# Designing a minibinder for a PadR family regulator

The target is a DNA-binding transcriptional regulator of the PadR family, from Eubacteriales.

Target sequence: MEAKLVTEMSRGYLQLIVLELLDEPIHGYGLLKKLREIGYDSVEANTLYPLLCRFEKNDWAQSQWLLTEGQPQKQYKITETGSEIRRQLNYLWEQQCEIMKKVKGRLDD

Starting binder sequence: SEEELEKILEMALNGEDKDVVVEKLKEYLKDFSEEAAFDIIGDIIAAVQEQLEGDDDDDDDEEEKEELIEALEELRKYIILYKRAKQ

The predicted pose of the binder on its target:
Amino acid sequence: MEAKLVTEMSRGYLQLIVLELLDEPIHGYGLLKKLREIGYDSVEANTLYPLLCRFEKNDWAQSQWLLTEGQPQKQYKITETGSEIRRQLNYLWEQQCEIMKKVKGRLDD
Amino acid sequence: SEEELEKILEMALNGEDKDVVVEKLKEYLKDFSEEAAFDIIGDIIAAVQEQLEGDDDDDDDEEEKEELIEALEELRKYIILYKRAKQ
């Protein structure tokens, strides 16, 4: 298996998780807290904020500066384009699960 | 103020002196909550990193922006520790 494929699977996996968390408006610090709560302790700010920036560049997420308690807060929310990418990533995840079953012989014959 | 934040962001994206950017940002965030300071610094780091990936500039500009990113990461750690110590 190509090391490139392993790397791509790892990246798409995190992207899918973050896109799922963007159904409701949320700021980056809040996303880090949610990731920790579900067991994604390894995601650091220097990974998450650039990912969010890339999501905006690709129109997968949009952001808005809001005054929260008198202080600016940048909140992110998934777009329609991002929702379509999320759907495709979920489909690819399901396909990977089926491929693994075949490799392990769970669907033999 | 929003104008001051936009000015600081512009300075960072133009590759201005990292020490000046860090000092202005530190003063701007002095009275902000931990979450707001964390977010603002994180968003600035990401914007500079995005520019580096899409920019084909001279090595001088890239080195200054990389040094700025490192300085901002240190500032973010400092601000978190400072604000928690003050509560």
């Amino acid at each position: 298996m190509e090391a490139k494929l392993v790397t791509e699977m790892s990246r798409g996996y995190l992207q899918l998780i973050v896109l799922e968390l963007l159904d409701e408006p949320i700021h980056g610090y809040g996303l880090l807290k949610k990731l920790r709560e579900i067991g994604y302790d390894s995601v650091e700010a220097n990974t998450l904020y650039p990912l969010l920036c890339r999501f905006e560049k690709n129109d997968w997420a949009q952001s808005q500066w809001l005054l929260t308690e008198g202080q600016p807060q940048k909140q992110y929310k998934i777009t329609e384009t991002g929702s379509e990418i999320r759907r495709q990533l979920n489909y690819l995840w399901e396909q990977q699960c089926e491929i693994m079953k075949k490799v392990k012989g769970r669907l033999d014959d | 103020s929003e104008e001051e934040l936009e000015k600081i962001l512009e300075m960072a994206l133009n590759g201005e002196d990292k020490d000046v950017v860090v000092e202005k940002l530190k003063e701007y965030l002095k009275d902000f909550s931990e979450e707001a300071a964390f977010d603002i610094i994180g968003d600035i780091i990401a914007a500079v990193q995005e520019q580096l990936e899409g920019d084909d500039d001279d090595d001088d500009d890239e080195e200054e922006k990389e040094e700025l990113i490192e300085a901002l990461e240190e500032l973010r750690k400092y601000i978190i520790l400072y604000k928690r110590a003050k509560q």

All structures and binding outcomes here are computed predictions, not measurements.

## Mutant 1

The binder receives L5→Y, A36→S, A46→F and E50→K. Originally, L5 grazes target W65, A36 meets target Q71, A46 rests on target Y49 and P50, and E50 contacts target C53 and forms a salt bridge with K57.

As a variant of the starting design, this mutant is predicted to be a weaker binder. It cannot be placed reliably on the target, and no single change can be blamed.

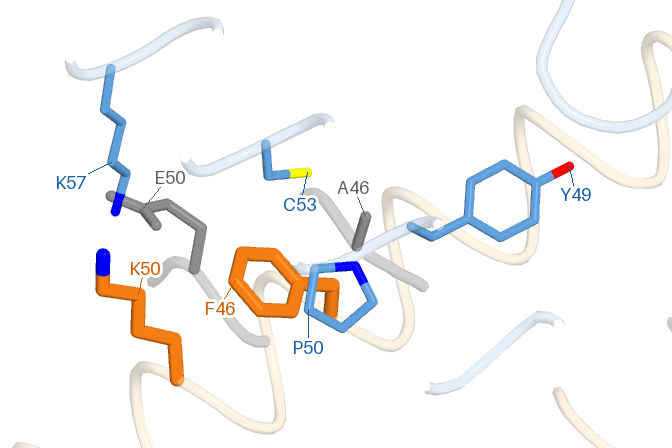
A46→F and E50→K beside target Y49, P50, C53 and K57, with old side chains gray, new ones orange and target residues blue. Dashes in these pictures mark polar contacts in a single prediction; some don't hold up in repeat predictions, and the text doesn't count them.

## Mutant 2

D43→E lengthens an acid in binder helix 3 that lies against target Y49 and hydrogen-bonds to Y76.

The change is predicted to help binding greatly, and the mutant becomes the working design. Glutamate keeps those contacts, reaches target W65 and forms a salt bridge with K74. Its extra methylene probably lets it fill this largely aromatic site.

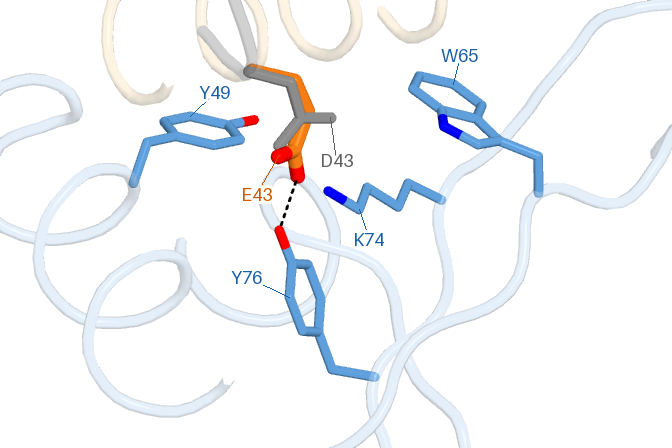
D43→E with target Y49, W65, K74 and Y76.

## Mutant 3

E50→K reverses a charge in binder helix 3. The glutamate now contacts target C53, forms a salt bridge with R54 and makes a backbone hydrogen bond to K57.

E50→K is predicted to be highly unfavorable for binding and is discarded. Lysine retains only the contact with target C53, probably because the basic R54 and K57 repel it.

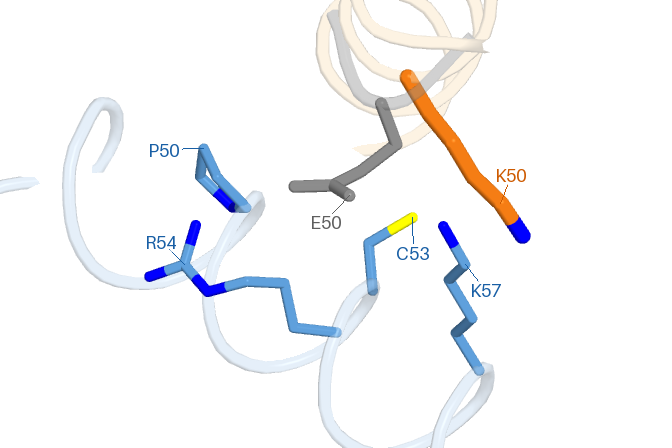
E50→K with target P50, C53, R54 and K57.

## Mutant 4

E2→V replaces a glutamate in binder helix 1 that has no lasting target contact.

This variant is predicted to be a stronger binder and becomes the working design. Valine nestles against target W65, L67 and P72, a nonpolar patch that likely suits it better than a charged side chain.

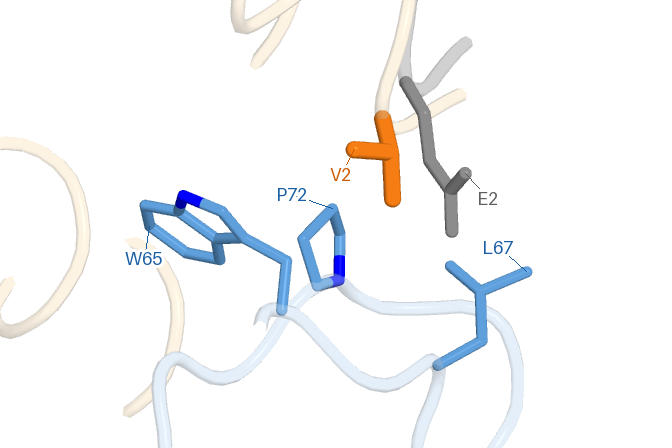
E2→V with target W65, L67 and P72.

## Mutant 5

A36→L, F38→L and Q49→N all lie in binder helix 3. A36 meets target Q71, F38 covers target Y29, L32 and A45, and Q49 brushes target P50.

The changes are predicted to hurt binding badly and are dropped. Binder L36 adds target Q73, but N49 makes no stable contact and L38 retains only target Y29. Losing the phenylalanine's broad ring is a plausible cause, though it is not tested alone.

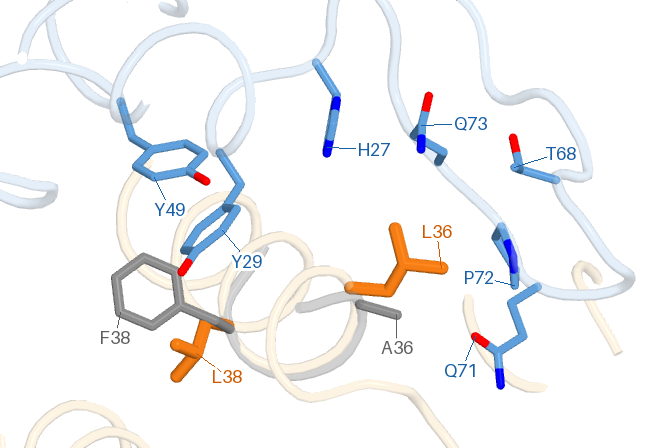
F38→L and A36→L with target Y29, Y49, Q71 and Q73.

## Mutant 6

A46→M enlarges the binder alanine resting on target Y49 and P50.

A46→M is predicted to be very unfavorable for binding and is discarded. No dependable complex emerges, suggesting that the helix lies too close to the target here to admit methionine.

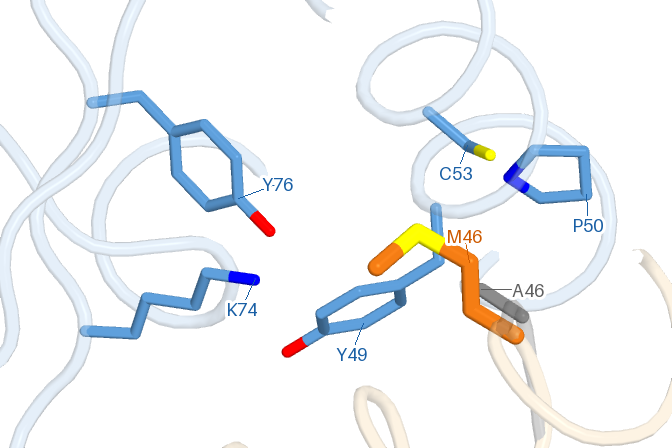
A46→M with target Y49, P50 and C53.

## Mutant 7

This mutant combines S33→Y, A46→V, E50→K and E73→D. The backbone of binder S33 hydrogen-bonds to target Q71, A46 rests on target Y49 and P50, E50 pairs with target R54, and E73 hydrogen-bonds to target N46.

It is predicted to be a much weaker binder than the working design, which stays. Binder Y33 adds target E69 and V46 adds target C53, but the bonds to target R54 and N46 disappear. E50→K, damaging alone, may explain much of the loss.

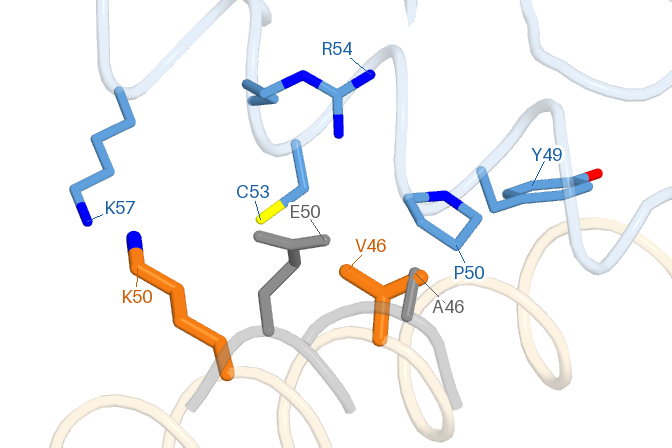
A46→V and E50→K with target Y49, P50, C53 and R54.

## Mutant 8

The changes are L5→V, Y28→W, D39→E and E43→V. Binder L5 contacts target W65 and P72, and Y28 grazes that proline. Binder D39 hydrogen-bonds to target Y49 and the backbone of G28 and Y29, while E43 bonds to target K74 and Y76.

Together they are predicted to hurt binding and are not kept. Binder V5, W28 and E39 preserve most contacts, but V43 loses the salt bridge and no longer reaches target Y76. Its shorter reach may contribute.

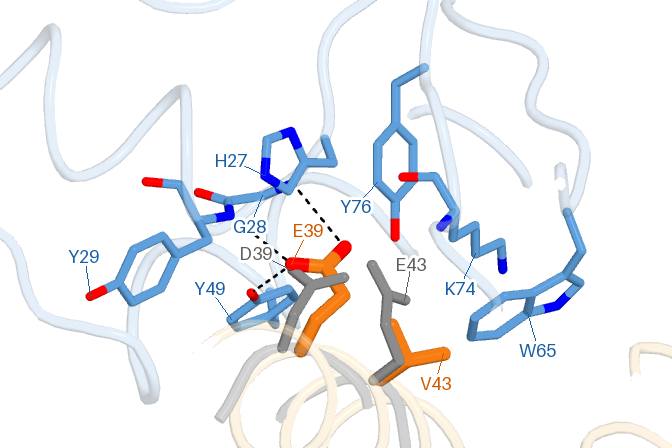
D39→E and E43→V with target G28, Y29, Y49, K74 and Y76.

## Mutant 9

The binder receives V2→L, A36→S, D39→F and E50→A. V2 occupies the patch around target W65, A36 meets target Q71, D39 bonds to target G28, Y29 and Y49, and E50 pairs with target R54.

The combination is predicted to be strongly unfavorable for binding and is dropped. No reliable bound structure results. Phenylalanine cannot reproduce the aspartate's hydrogen bonds, which is one possible cause among several.

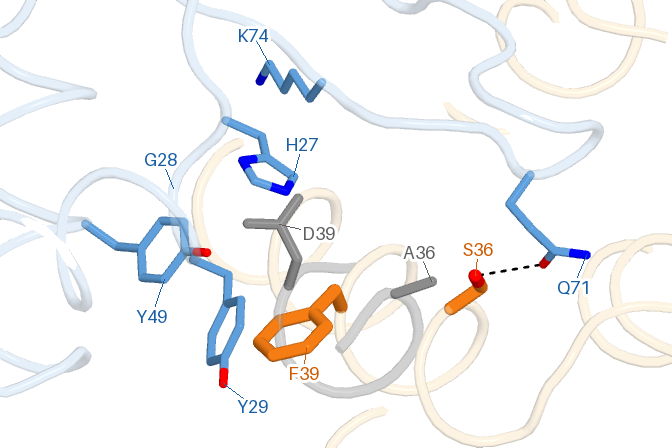
D39→F and A36→S with target G28, Y29, Y49 and Q71.

## Mutant 10

A47→T alters a position in binder helix 3 with no persistent target contact.

This variant is predicted to be about as effective a binder as the working design and is not adopted. Threonine only skims target C53, apparently too lightly to matter.

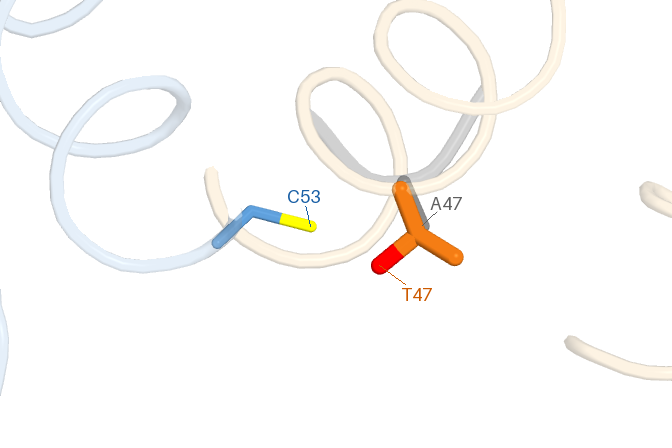
A47→T with target C53.

## Mutant 11

L5→D replaces the leucine in binder helix 1 that lies against target W65 and P72.

The change is predicted to hurt binding and is discarded. Aspartate makes no stable contact, and binder V2 loses target L67 and P72. A short, charged side chain probably disrupts this nonpolar cluster.

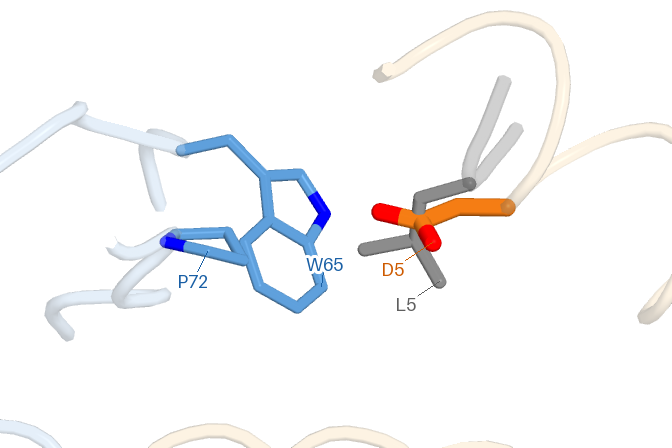
L5→D with target W65 and P72.

## Mutant 12

This mutant carries L9→E, E50→V and E73→R. Binder L9 has no regular target contact, E50 touches target C53 and pairs with R54, and E73 hydrogen-bonds to target N46.

The set is predicted to be favorable for binding, and all its changes enter the working design. Binder E9 hydrogen-bonds to target W65 and takes over the salt bridge to K74 from binder E43. Binder V50 lies against target P50, C53 and R54, while R73 only grazes target N46. Credit cannot be divided, but position 50 evidently need not be acidic.

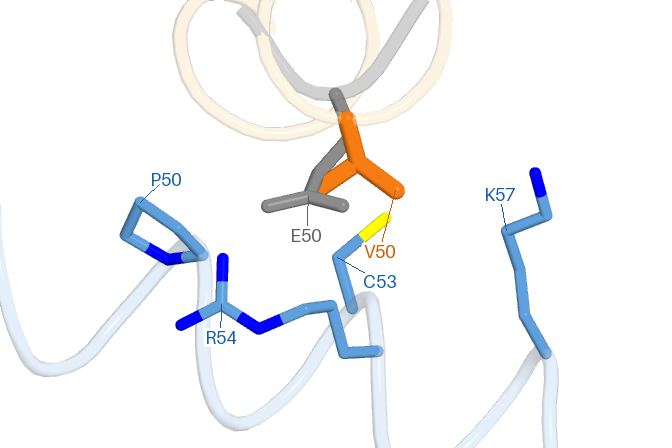
E50→V with target P50, C53, R54 and K57.

## Mutant 13

F32→V shrinks a binder loop residue that contacts target Q71 and P72.

This variant is predicted to bind about equally well, so the working design stands. Valine retains only target P72, while binder V2 gains target L66 and binder E6 gains target W65. These gains may offset the missing ring.

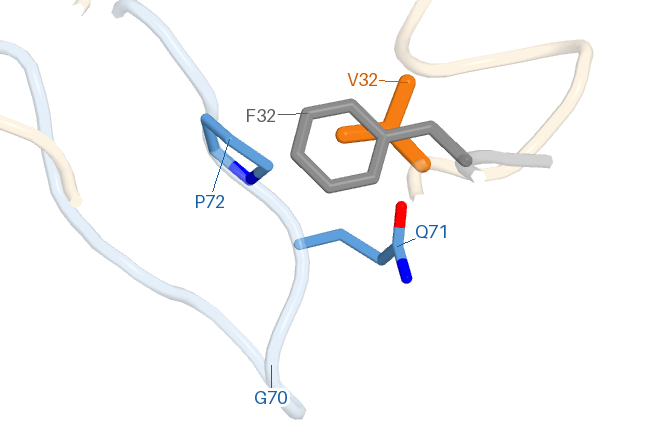
F32→V with target Q71 and P72.

## Mutant 14

Y28→W, F32→N and I40→K alter binder residues around target P72. Y28 grazes it, F32 contacts it and target Q71, and I40 spans it and target W65.

The changes are predicted to hurt binding severely and are dropped. Binder W28 and N32 make only glancing contacts, and K40 and L5 both lose target P72. Polar side chains probably suit this patch poorly, although neither is tested alone.

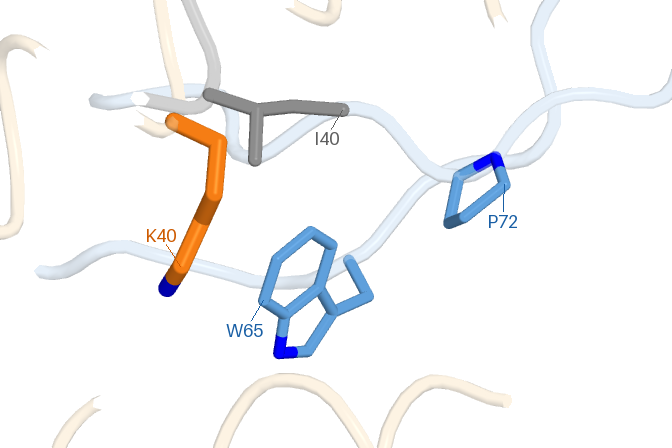
I40→K with target W65 and P72.

## Mutant 15

L5→W enlarges the binder leucine touching target W65 and P72.

L5→W is predicted to be unfavorable for binding and is not kept. Tryptophan contacts only target W65, while binder V2 loses target L67 and binder E43 loses target W65. The bulky ring likely displaces its neighbors, so fit seems to matter as well as hydrophobicity.

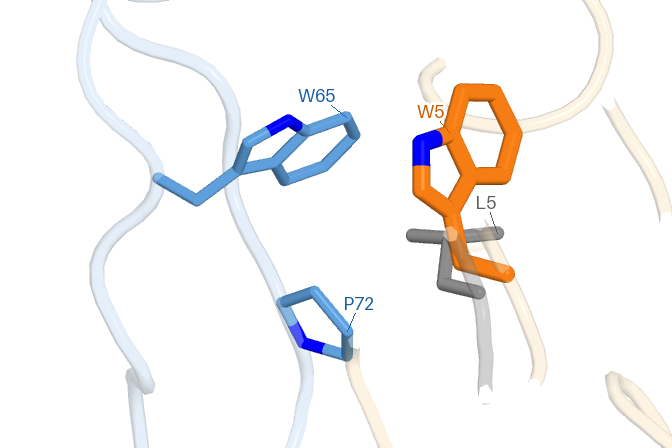
L5→W with target W65 and P72.

## Mutant 16

A47→T returns in the updated working design, where the alanine lightly touches target C53.

The variant is predicted to be a comparable binder and is not adopted. Threonine brushes target C53 and K74, consistent with a position at the edge of the interface.

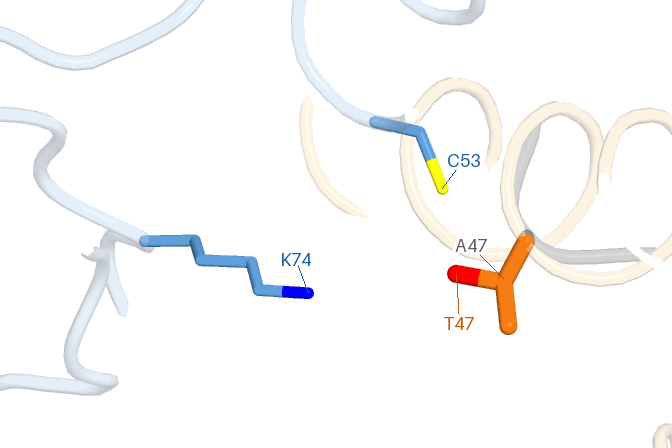
A47→T with target C53 and K74.

## Mutant 17

The changes are D39→V, E43→V, A46→I and R73→H. Binder D39 hydrogen-bonds to target Y29 and Y49, E43 hydrogen-bonds to target Y76, A46 rests on target Y49 and P50, and R73 skims target N46.

They are predicted to hurt binding greatly and are discarded. Binder V39 and H73 lack stable contacts, V43 keeps only target W65 and K74, and I46 adds target C53. Lost hydrogen bonds and crowding at position 46 may both contribute.

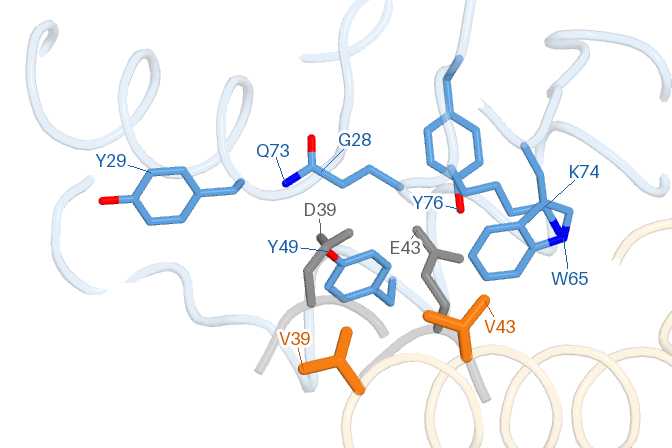
E43→V and D39→V with target Y29, Y49, W65, K74 and Y76.

## Mutant 18

This mutant combines S33→N, E43→L, E53→D and R73→E. Binder S33 hydrogen-bonds to target Q71, E43 lies among target Y49, W65, K74 and Y76, E53 pairs with target R54, and R73 grazes target N46.

The combination is predicted to be roughly neutral for binding and is not kept. Binder N33 retains its backbone bond, D53 loses the salt bridge, and E73 restores a bond to target N46. Binder L43 keeps target Y49, W65 and K74, hinting that reach matters more than charge here, unless the other changes mask a cost.

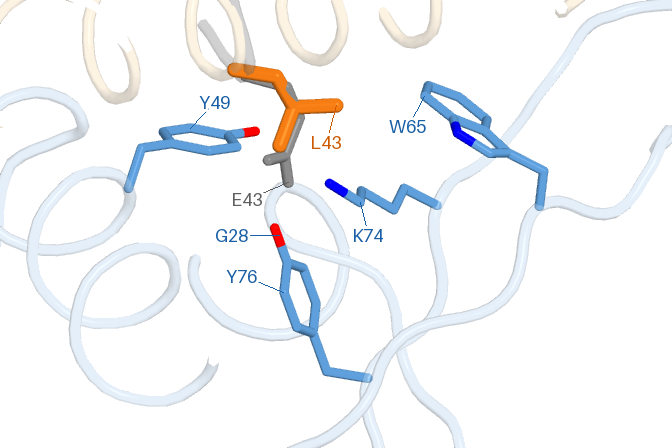
E43→L with target Y49, W65, K74 and Y76.

## Mutant 19

The binder receives E6→Q, G42→N, G54→D and D55→N. E6 brushes target W65 and G42 brushes target Y49, while G54 and D55 have no lasting contacts.

This variant is predicted to be a stronger binder and becomes the working design. Binder N42 settles against target Y49, and D54 forms salt bridges with target R54 and K57. Binder Q6 and N55 add no contacts. The new charge pairing is a plausible, though unisolated, source of the gain.

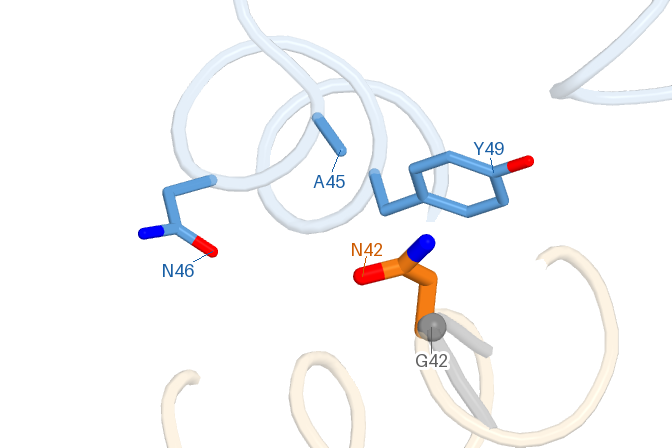
G42→N with target A45, N46 and Y49.

## The resulting design

Mutant 19 is the best overall, carrying E2→V, E6→Q, L9→E, G42→N, D43→E, E50→V, G54→D, D55→N and E73→R. It is predicted to bind far better than the starting design, with a confidently modelled interface.

Final binder sequence: SVEELQKIEEMALNGEDKDVVVEKLKEYLKDFSEEAAFDIINEIIAAVQVQLEDNDDDDDDEEEKEELIEALRELRKYIILYKRAKQ

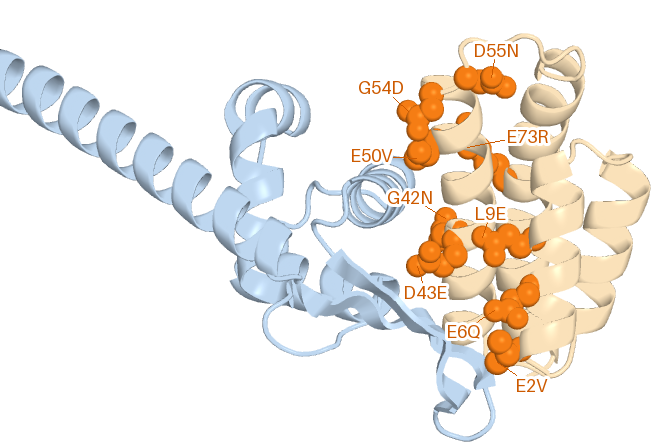
The final complex, with the target pale blue, the binder pale orange and side chains that differ from the start as orange spheres.

## What this target wants from a binder

Binder helix 3 carries most of the interface. The predictions favor a long side chain at position 43, with glutamate the best supported, and alanine at 46, where every mutant with a larger residue fares worse. They also support keeping binder F38 against target Y29, L32 and A45, and binder D39 bonded to target Y29 and Y49, though these positions change only in combinations.

Over target W65, L67 and P72, the predictions favor moderately sized nonpolar residues: binder V2, L5 and, less certainly, I40. Both aspartate and tryptophan are best avoided at position 5. Binder positions 32 and 47 tolerate valine and threonine, respectively.

Near target R54 and K57, the favored design pairs a nonpolar binder V50 with acidic E53 and D54. Lysine at position 50 is the clearest change to avoid on this basic surface.